Biochemist: A strand histidine on our target, a bacterial N-acetyltransferase, meets both an aromatic ring and the backbone of an antibody Fv.

The target sequence is: MIRNEAAGRFELRLDDGHVAFADYRLRDGKVLFPHTVVPPHHEGQGIGSAIAKASLDWARDEGLQVVPACSFYATYMKRHPEFHDLLDADHRERLGL

The starting Fv, numbered sequentially along each chain, is: VH: QVQLQESGPGLVKPSETLSLTCTVSGFSVSDDNLHWVRQAPGKGLEWLGVILLTGLEFYNTPFTSRLTISVDTSKNQFSLKLSSVTAADTAVYYCARQKGGALDHWGQGTLVTVSS VL: EIVLTQSPDFQSVTPKEKVTITCRASQSVRQFLHWYQQKPDQSPKLLIKHASFLESGIPSRFSGSGSGTDFTLTINSLEAEDAATYYCQQSEDFISTFGQGTKLEIK

In silico complex, binder last:
Amino acid sequence: MIRNEAAGRFELRLDDGHVAFADYRLRDGKVLFPHTVVPPHHEGQGIGSAIAKASLDWARDEGLQVVPACSFYATYMKRHPEFHDLLDADHRERLGL
Amino acid sequence: QVQLQESGPGLVKPSETLSLTCTVSGFSVSDDNLHWVRQAPGKGLEWLGVILLTGLEFYNTPFTSRLTISVDTSKNQFSLKLSSVTAADTAVYYCARQKGGALDHWGQGTLVTVSS
Amino acid sequence: EIVLTQSPDFQSVTPKEKVTITCRASQSVRQFLHWYQQKPDQSPKLLIKHASFLESGIPSRFSGSGSGTDFTLTINSLEAEDAATYYCQQSEDFISTFGQGTKLEIK
């Protein structure tokens, strides 16, 4: 798992040389995750979840609030209560958390 | 079986507010980014705006002063209001769901005619 | 605003021929470029997402390629049912845009 700071994304190189990734954008004490890409033939192998966990652990260590701007991150965070404290109050209320 | 369906008046008078509702099933309006797109007769697709699952809103630049997108989670609906309409706003209006950046499901579209 | 320019605007094609449609972005959209098919009086239908990933249920004669600013939709053996208008759309920015469309007709 690599945080490519210059490209603003978390990357995971896969066995066949393809790369799965999640973009992030830093803004005002927050990190937005607008895009998550897993090659279709690698779906269902927990790759997206591994990227989400690594990036959210990093966001916690950096003291950042998280804006899950794509449905993958929103779904992941909803199912993983250990990351609920990273959501801002408005988003927690919309999710009923 | 994800479905989206637009509803609202087919005829709106100039200077009034166009108001449309998209009713969704097979997913919750709070789980996905939701878009409005329109198409004037004989013309191409024009993106209008998105409401993110977080509540953040982004609008196509010419529409920022006239367009509002909102969500009603209790009815599983999201809505469009376009104020001060003219004949140039005559179009088929589509609602659509985003997955991975792409619009994977669309409503059937509803024609709105702006005419006196 | 990211402008998407498609080429050609219109093409009359013979069944079983290979058809190529291009989409050029005014600035890089990386791989966040999607292709749609629209038949008369119907809603658009997603064909390809992220430049090259074929959507489930779409025939394998459709393929996409490109990244950055230059993208291509290919139909390797045109069927009569492929007569439609094709649009590209970028989602690199939260403010999305569509190309102007490419209309394919059968000769």

How do they fit together?

Structural biologist: All structures and binding effects here are computational predictions, not measurements. The light chain covers that histidine, target H35, and neighbouring strands, while the heavy chain lies against target V67 to K78, H91 and R94. Each step is compared with the baseline, the best design so far.

Biochemist: Does heavy-chain L52->N + light-chain S91->I make the binder stick better?

Structural biologist: No, predicted binding stays roughly where it is, so the baseline stands. Heavy-chain 52 gives up only a glancing touch on target A69, and light-chain 91 still hydrogen-bonds to target H35 through its backbone, which either side chain allows. Nearby contacts shuffle without net benefit.

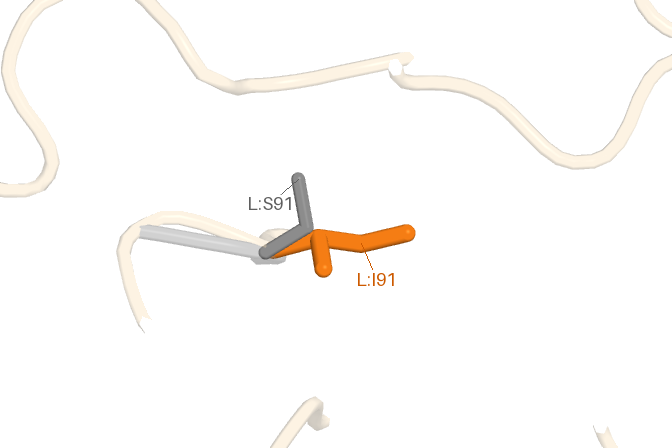
Light-chain S91->I, old side chain gray and new orange, with no target residue (blue in other close-ups) near enough to draw. Each close-up shows one of several predicted models, with close polar atoms joined by dashes; some don't hold up in repeat predictions, and the text doesn't count them.

Biochemist: How does heavy-chain L53->I affect the bound state?

Structural biologist: It is predicted to be destabilised. Leucine rests against target S71 and A74, whereas the isoleucine variant cannot be placed reliably. The two are the same size, so shape probably matters here. Leucine stays.

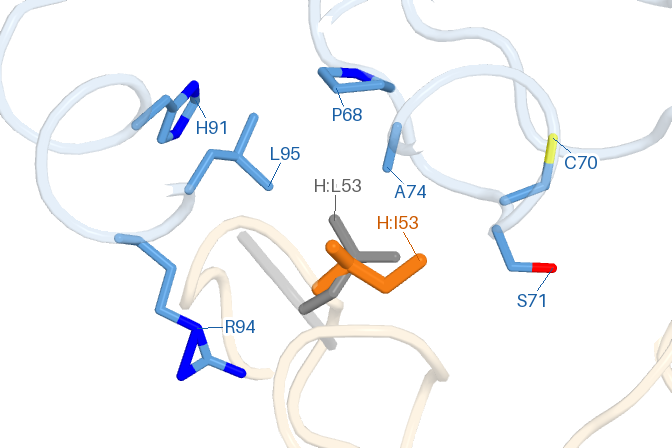
Heavy-chain L53->I, with target C70, S71 and A74.

Biochemist: Is heavy-chain D32->K + light-chain E92->D a gain-of-binding variant?

Structural biologist: No, it loses predicted binding heavily and is dropped. Heavy-chain D32 only grazes target S71, but light-chain E92 holds target R25 by a salt bridge and a backbone hydrogen bond. The shorter aspartate might not reach, though without a dependable pose neither substitution can be singled out.

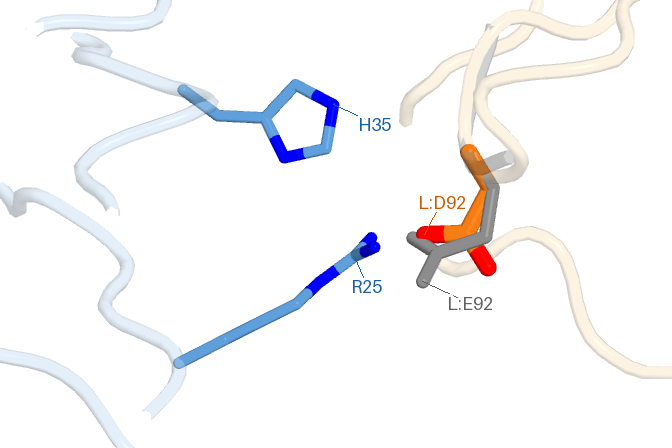
Light-chain E92->D laid onto the baseline pose, with target R25 and H35.

Biochemist: Does heavy-chain T54->V tighten the hold?

Structural biologist: Yes, it improves predicted binding and enters the baseline. Threonine contacts target V67, P68 and H91, with a backbone hydrogen bond to R94. Valine sits against target P68, H91 and L95, while heavy-chain V71 now meets target R94. Exchanging a hydroxyl for a methyl plausibly suits this largely nonpolar patch.

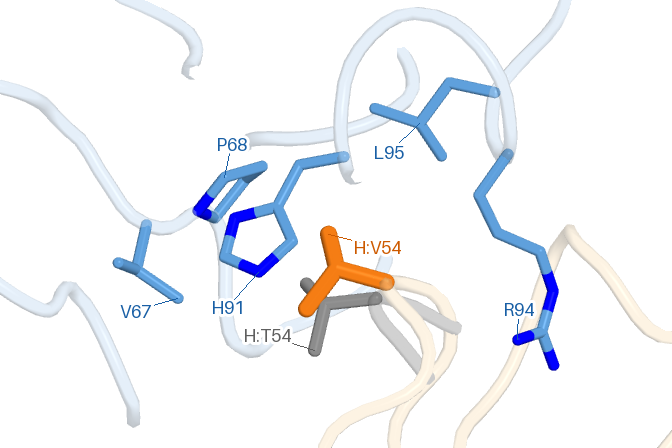
Heavy-chain T54->V, with target V67, P68, H91, R94 and L95.

Biochemist: What does light-chain F94->A do to the complex?

Structural biologist: The modelled complex is destabilised. The ring lies against target L32, P34 and A69, while alanine makes no lasting contact, presumably leaving that hydrophobic surface uncovered. Phenylalanine is retained.

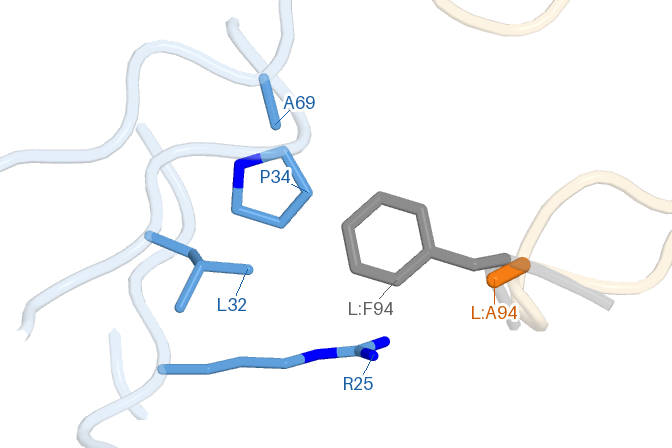
Light-chain F94->A, with target R25, L32, P34 and A69.

Biochemist: Does heavy-chain D31->K count as a gain?

Structural biologist: No, it loses predicted binding. Aspartate forms a salt bridge with target K78; lysine merely brushes target S71. Losing the charge pair is the likely cost, and extra packing elsewhere does not repay it. Aspartate stays.

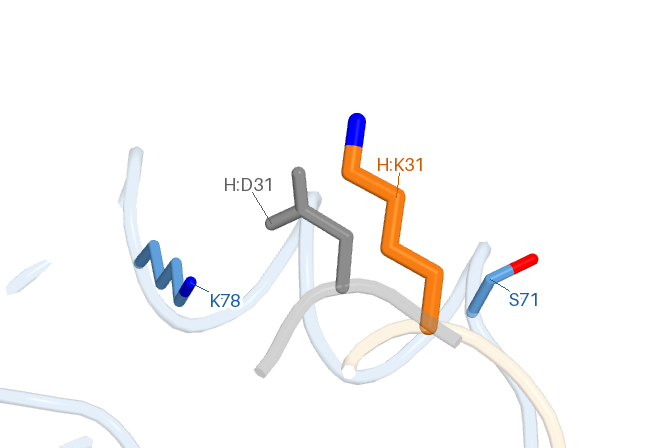
Heavy-chain D31->K, with target S71 and K78.

Biochemist: Would heavy-chain S30->E + D32->A stick better?

Structural biologist: No, computed binding is about level, leaving the baseline unchanged. Serine skims target K78, R94 and L95; glutamate skims only K78, without a salt bridge. Alanine gives up a faint touch on target S71. Both side chains seem peripheral.

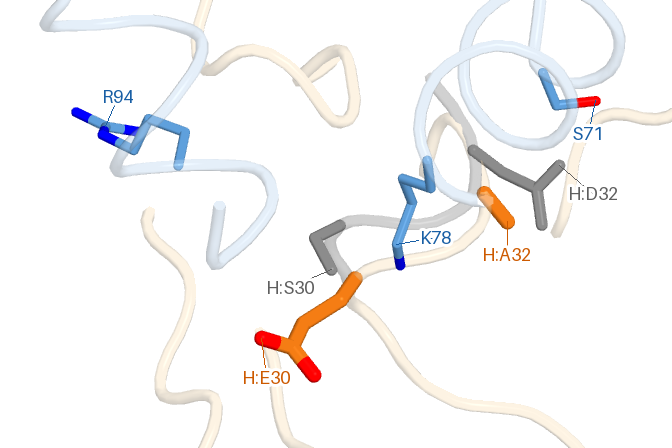
Heavy-chain S30->E + D32->A, with target S71, K78 and R94.

Biochemist: How would you characterise the bound state with heavy-chain D32->L + G55->R?

Structural biologist: Strongly destabilised in the prediction, so neither is kept. The aspartate lightly touches target S71, and the glycine target R94; the variant has no trustworthy pose. Arginine might repel R94 or strain a loop that needs glycine's flexibility, but the leucine could contribute too.

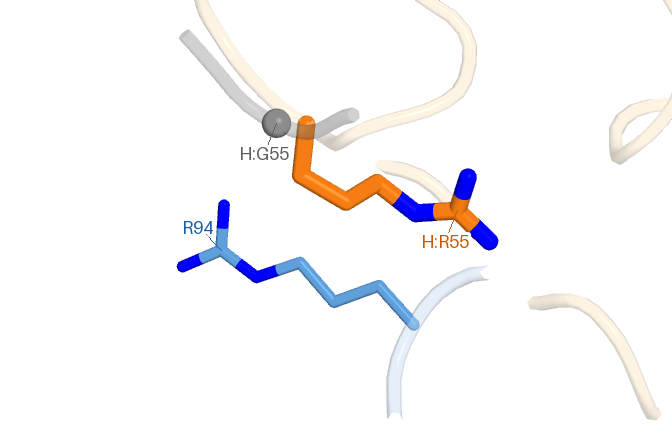
Heavy-chain G55->R, with target R94.

Biochemist: Should heavy-chain V54->L + light-chain E92->N be considered a gain?

Structural biologist: No, the pair loses predicted binding and is set aside. Leucine keeps valine's partners, target P68, H91 and L95, though heavy-chain V71 leaves target R94. Neutral asparagine loses both the salt bridge and the backbone hydrogen bond to target R25. Either substitution could be responsible.

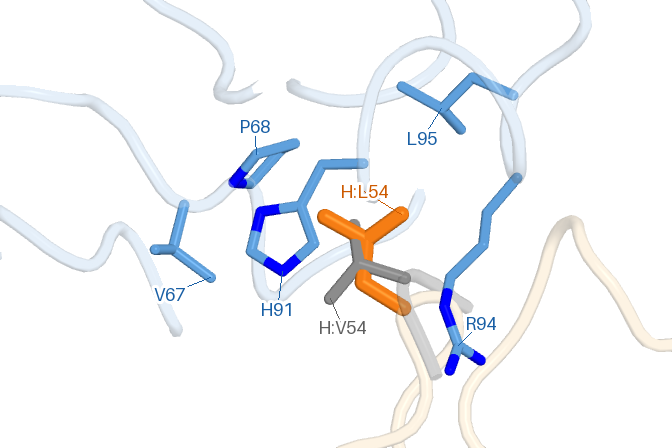
Heavy-chain V54->L, with target P68, H91, R94 and L95.

Biochemist: Does heavy-chain L53->V help the binder stick?

Structural biologist: Yes, predicted binding improves, and valine joins the baseline. Leucine touches target C70, S71 and A74, valine only A74. However, heavy-chain L52 now settles against target A69, and light-chain F53 against target P39. A smaller side chain may let the whole Fv seat more closely.

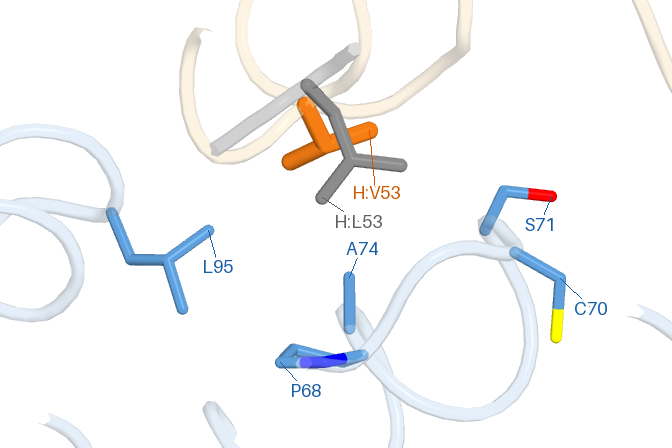
Heavy-chain L53->V, with target C70, S71 and A74.

Biochemist: What is the impact of heavy-chain V53->Y?

Structural biologist: The modelled bound state is greatly destabilised. Valine fits against target A74, while tyrosine yields no reliable pose. Its ring is probably too bulky for the space beside that helix, so valine remains.

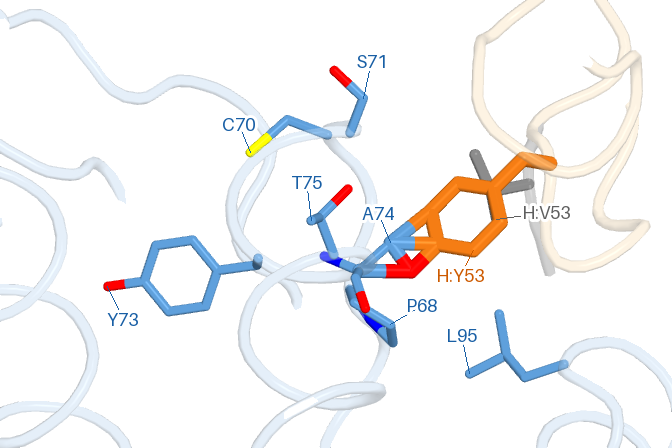
Heavy-chain V53->Y, with target S71, Y73, A74 and T75.

Biochemist: Does heavy-chain L56->F gain binding?

Structural biologist: No, it is predicted to lose binding, and leucine stays. The ring packs against target V67 and H91, which leucine hardly reaches. But light-chain F53 leaves target P39, and light-chain E92 loses its backbone hydrogen bond to target R25. Local packing may come at the expense of overall fit.

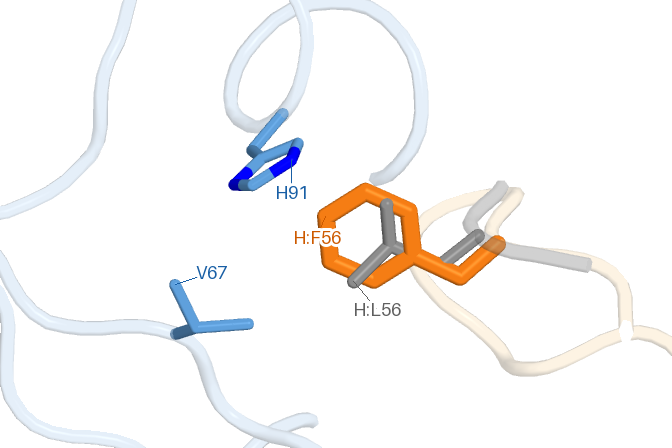
Heavy-chain L56->F, with target V67 and H91.

Biochemist: Is the grip better with heavy-chain I51->R?

Structural biologist: No, predicted binding worsens, so isoleucine is kept. It only grazes target R94, and arginine finds no steady partner. These contacts do not explain the loss.

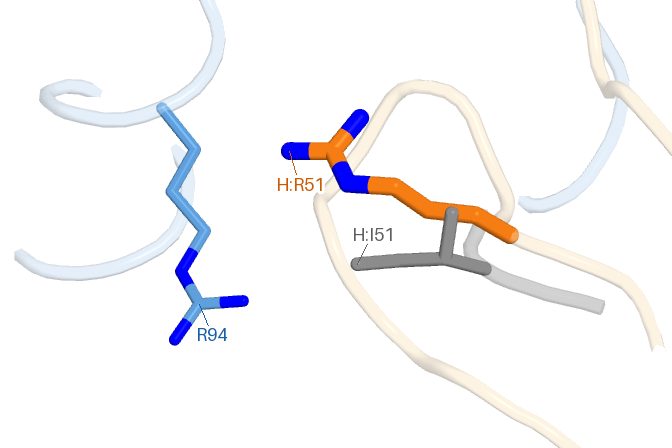
Heavy-chain I51->R, with target R94.

Biochemist: How does the complex respond to light-chain Q31->S + F53->T?

Structural biologist: It is computed to be less stable, and the baseline holds. Glutamine lies against target F21, and phenylalanine against target P39 and P40. Serine loses its contact, and threonine scarcely reaches P40. Both replacements seem too small, though their effects cannot be separated.

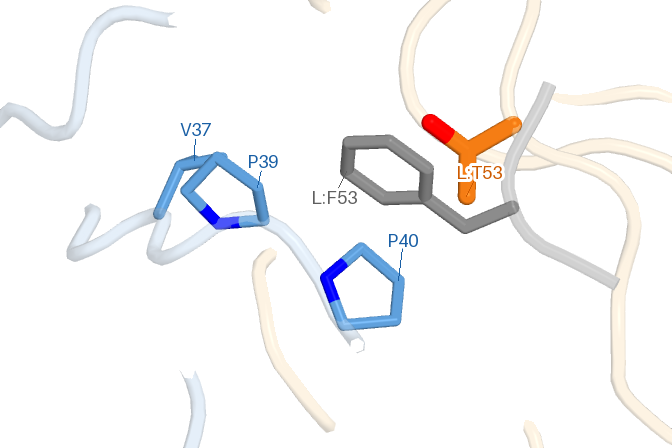
Light-chain F53->T, with target V37, P39 and P40.

Biochemist: Is heavy-chain V54->L alone a gain-of-binding variant?

Structural biologist: No, it loses predicted binding. Leucine still meets target P68, H91 and L95, but heavy-chain S30 loses a backbone hydrogen bond to target K78, and light-chain F53 parts from target P39. The longer side chain may nudge the Fv out of position. Valine stays.

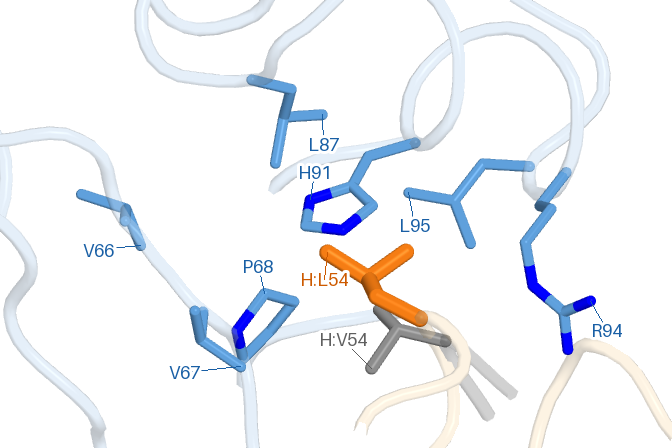
Heavy-chain V54->L, with target P68, L87, H91 and L95.

Biochemist: Does heavy-chain D32->N + G101->N make it stick better?

Structural biologist: Yes, predicted binding improves, and both are carried forward. Heavy-chain 32 still just brushes target S71. Where glycine has no steady contact, heavy-chain N101 rests on target H35 and hydrogen-bonds to the backbone of target T36. Heavy-chain V53 also picks up target S71. The amide at 101 is a plausible cause, but no variant isolates it.

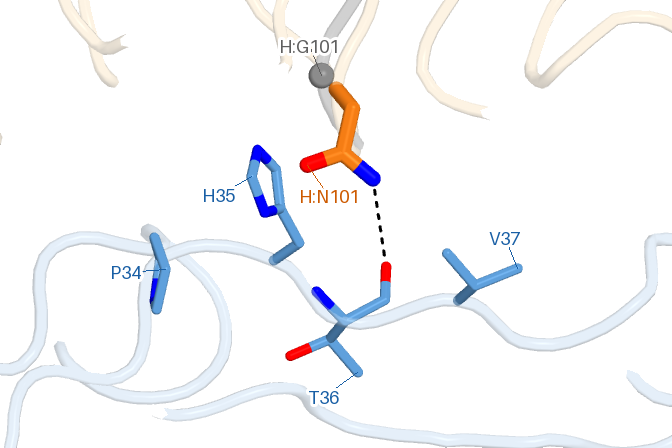
Heavy-chain G101->N, with target P34, H35, T36 and V37.

Biochemist: Which design ranks highest overall?

Structural biologist: The one carrying heavy-chain D32->N + L53->V + T54->V + G101->N. It is predicted to bind far better than the start, with a confidently modelled interface.

Its sequence is: VH: QVQLQESGPGLVKPSETLSLTCTVSGFSVSDNNLHWVRQAPGKGLEWLGVILVVGLEFYNTPFTSRLTISVDTSKNQFSLKLSSVTAADTAVYYCARQKGNALDHWGQGTLVTVSS VL: EIVLTQSPDFQSVTPKEKVTITCRASQSVRQFLHWYQQKPDQSPKLLIKHASFLESGIPSRFSGSGSGTDFTLTINSLEAEDAATYYCQQSEDFISTFGQGTKLEIK

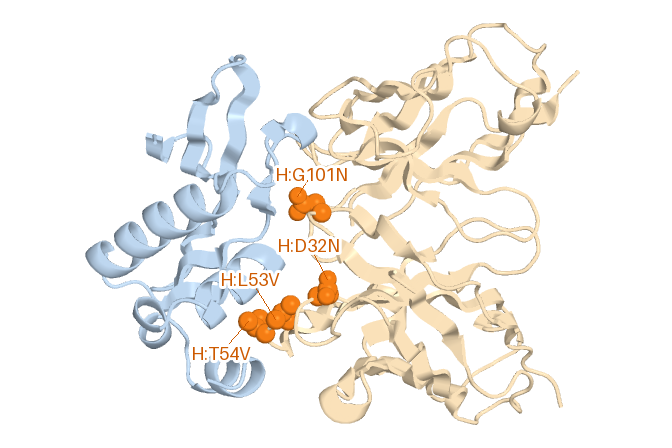
The final complex, target pale blue and binder pale orange, with side chains that differ from the start as orange spheres.

Biochemist: So what does this target want from a binder?

Structural biologist: The predictions favour compact, nonpolar valines at heavy-chain 53, against target S71 and A74, and at heavy-chain 54, against target P68, H91 and L95. They favour acids opposite the target's bases: heavy-chain D31 for K78 and, on evidence from paired substitutions, light-chain E92 for R25. Light-chain F94 should cover target L32, P34 and A69. Less certainly, they support light-chain Q31 on target F21, light-chain F53 on target P39 and P40, and a heavy-chain 101 amide reaching target H35 and T36.

They disfavour isoleucine or tyrosine at heavy-chain 53, extra bulk at heavy-chain 54 or 56, and basic residues at heavy-chain 31, 51 and possibly 55. In this heavy-chain loop spanning 51 to 56, a close fit appears to matter more than added contact.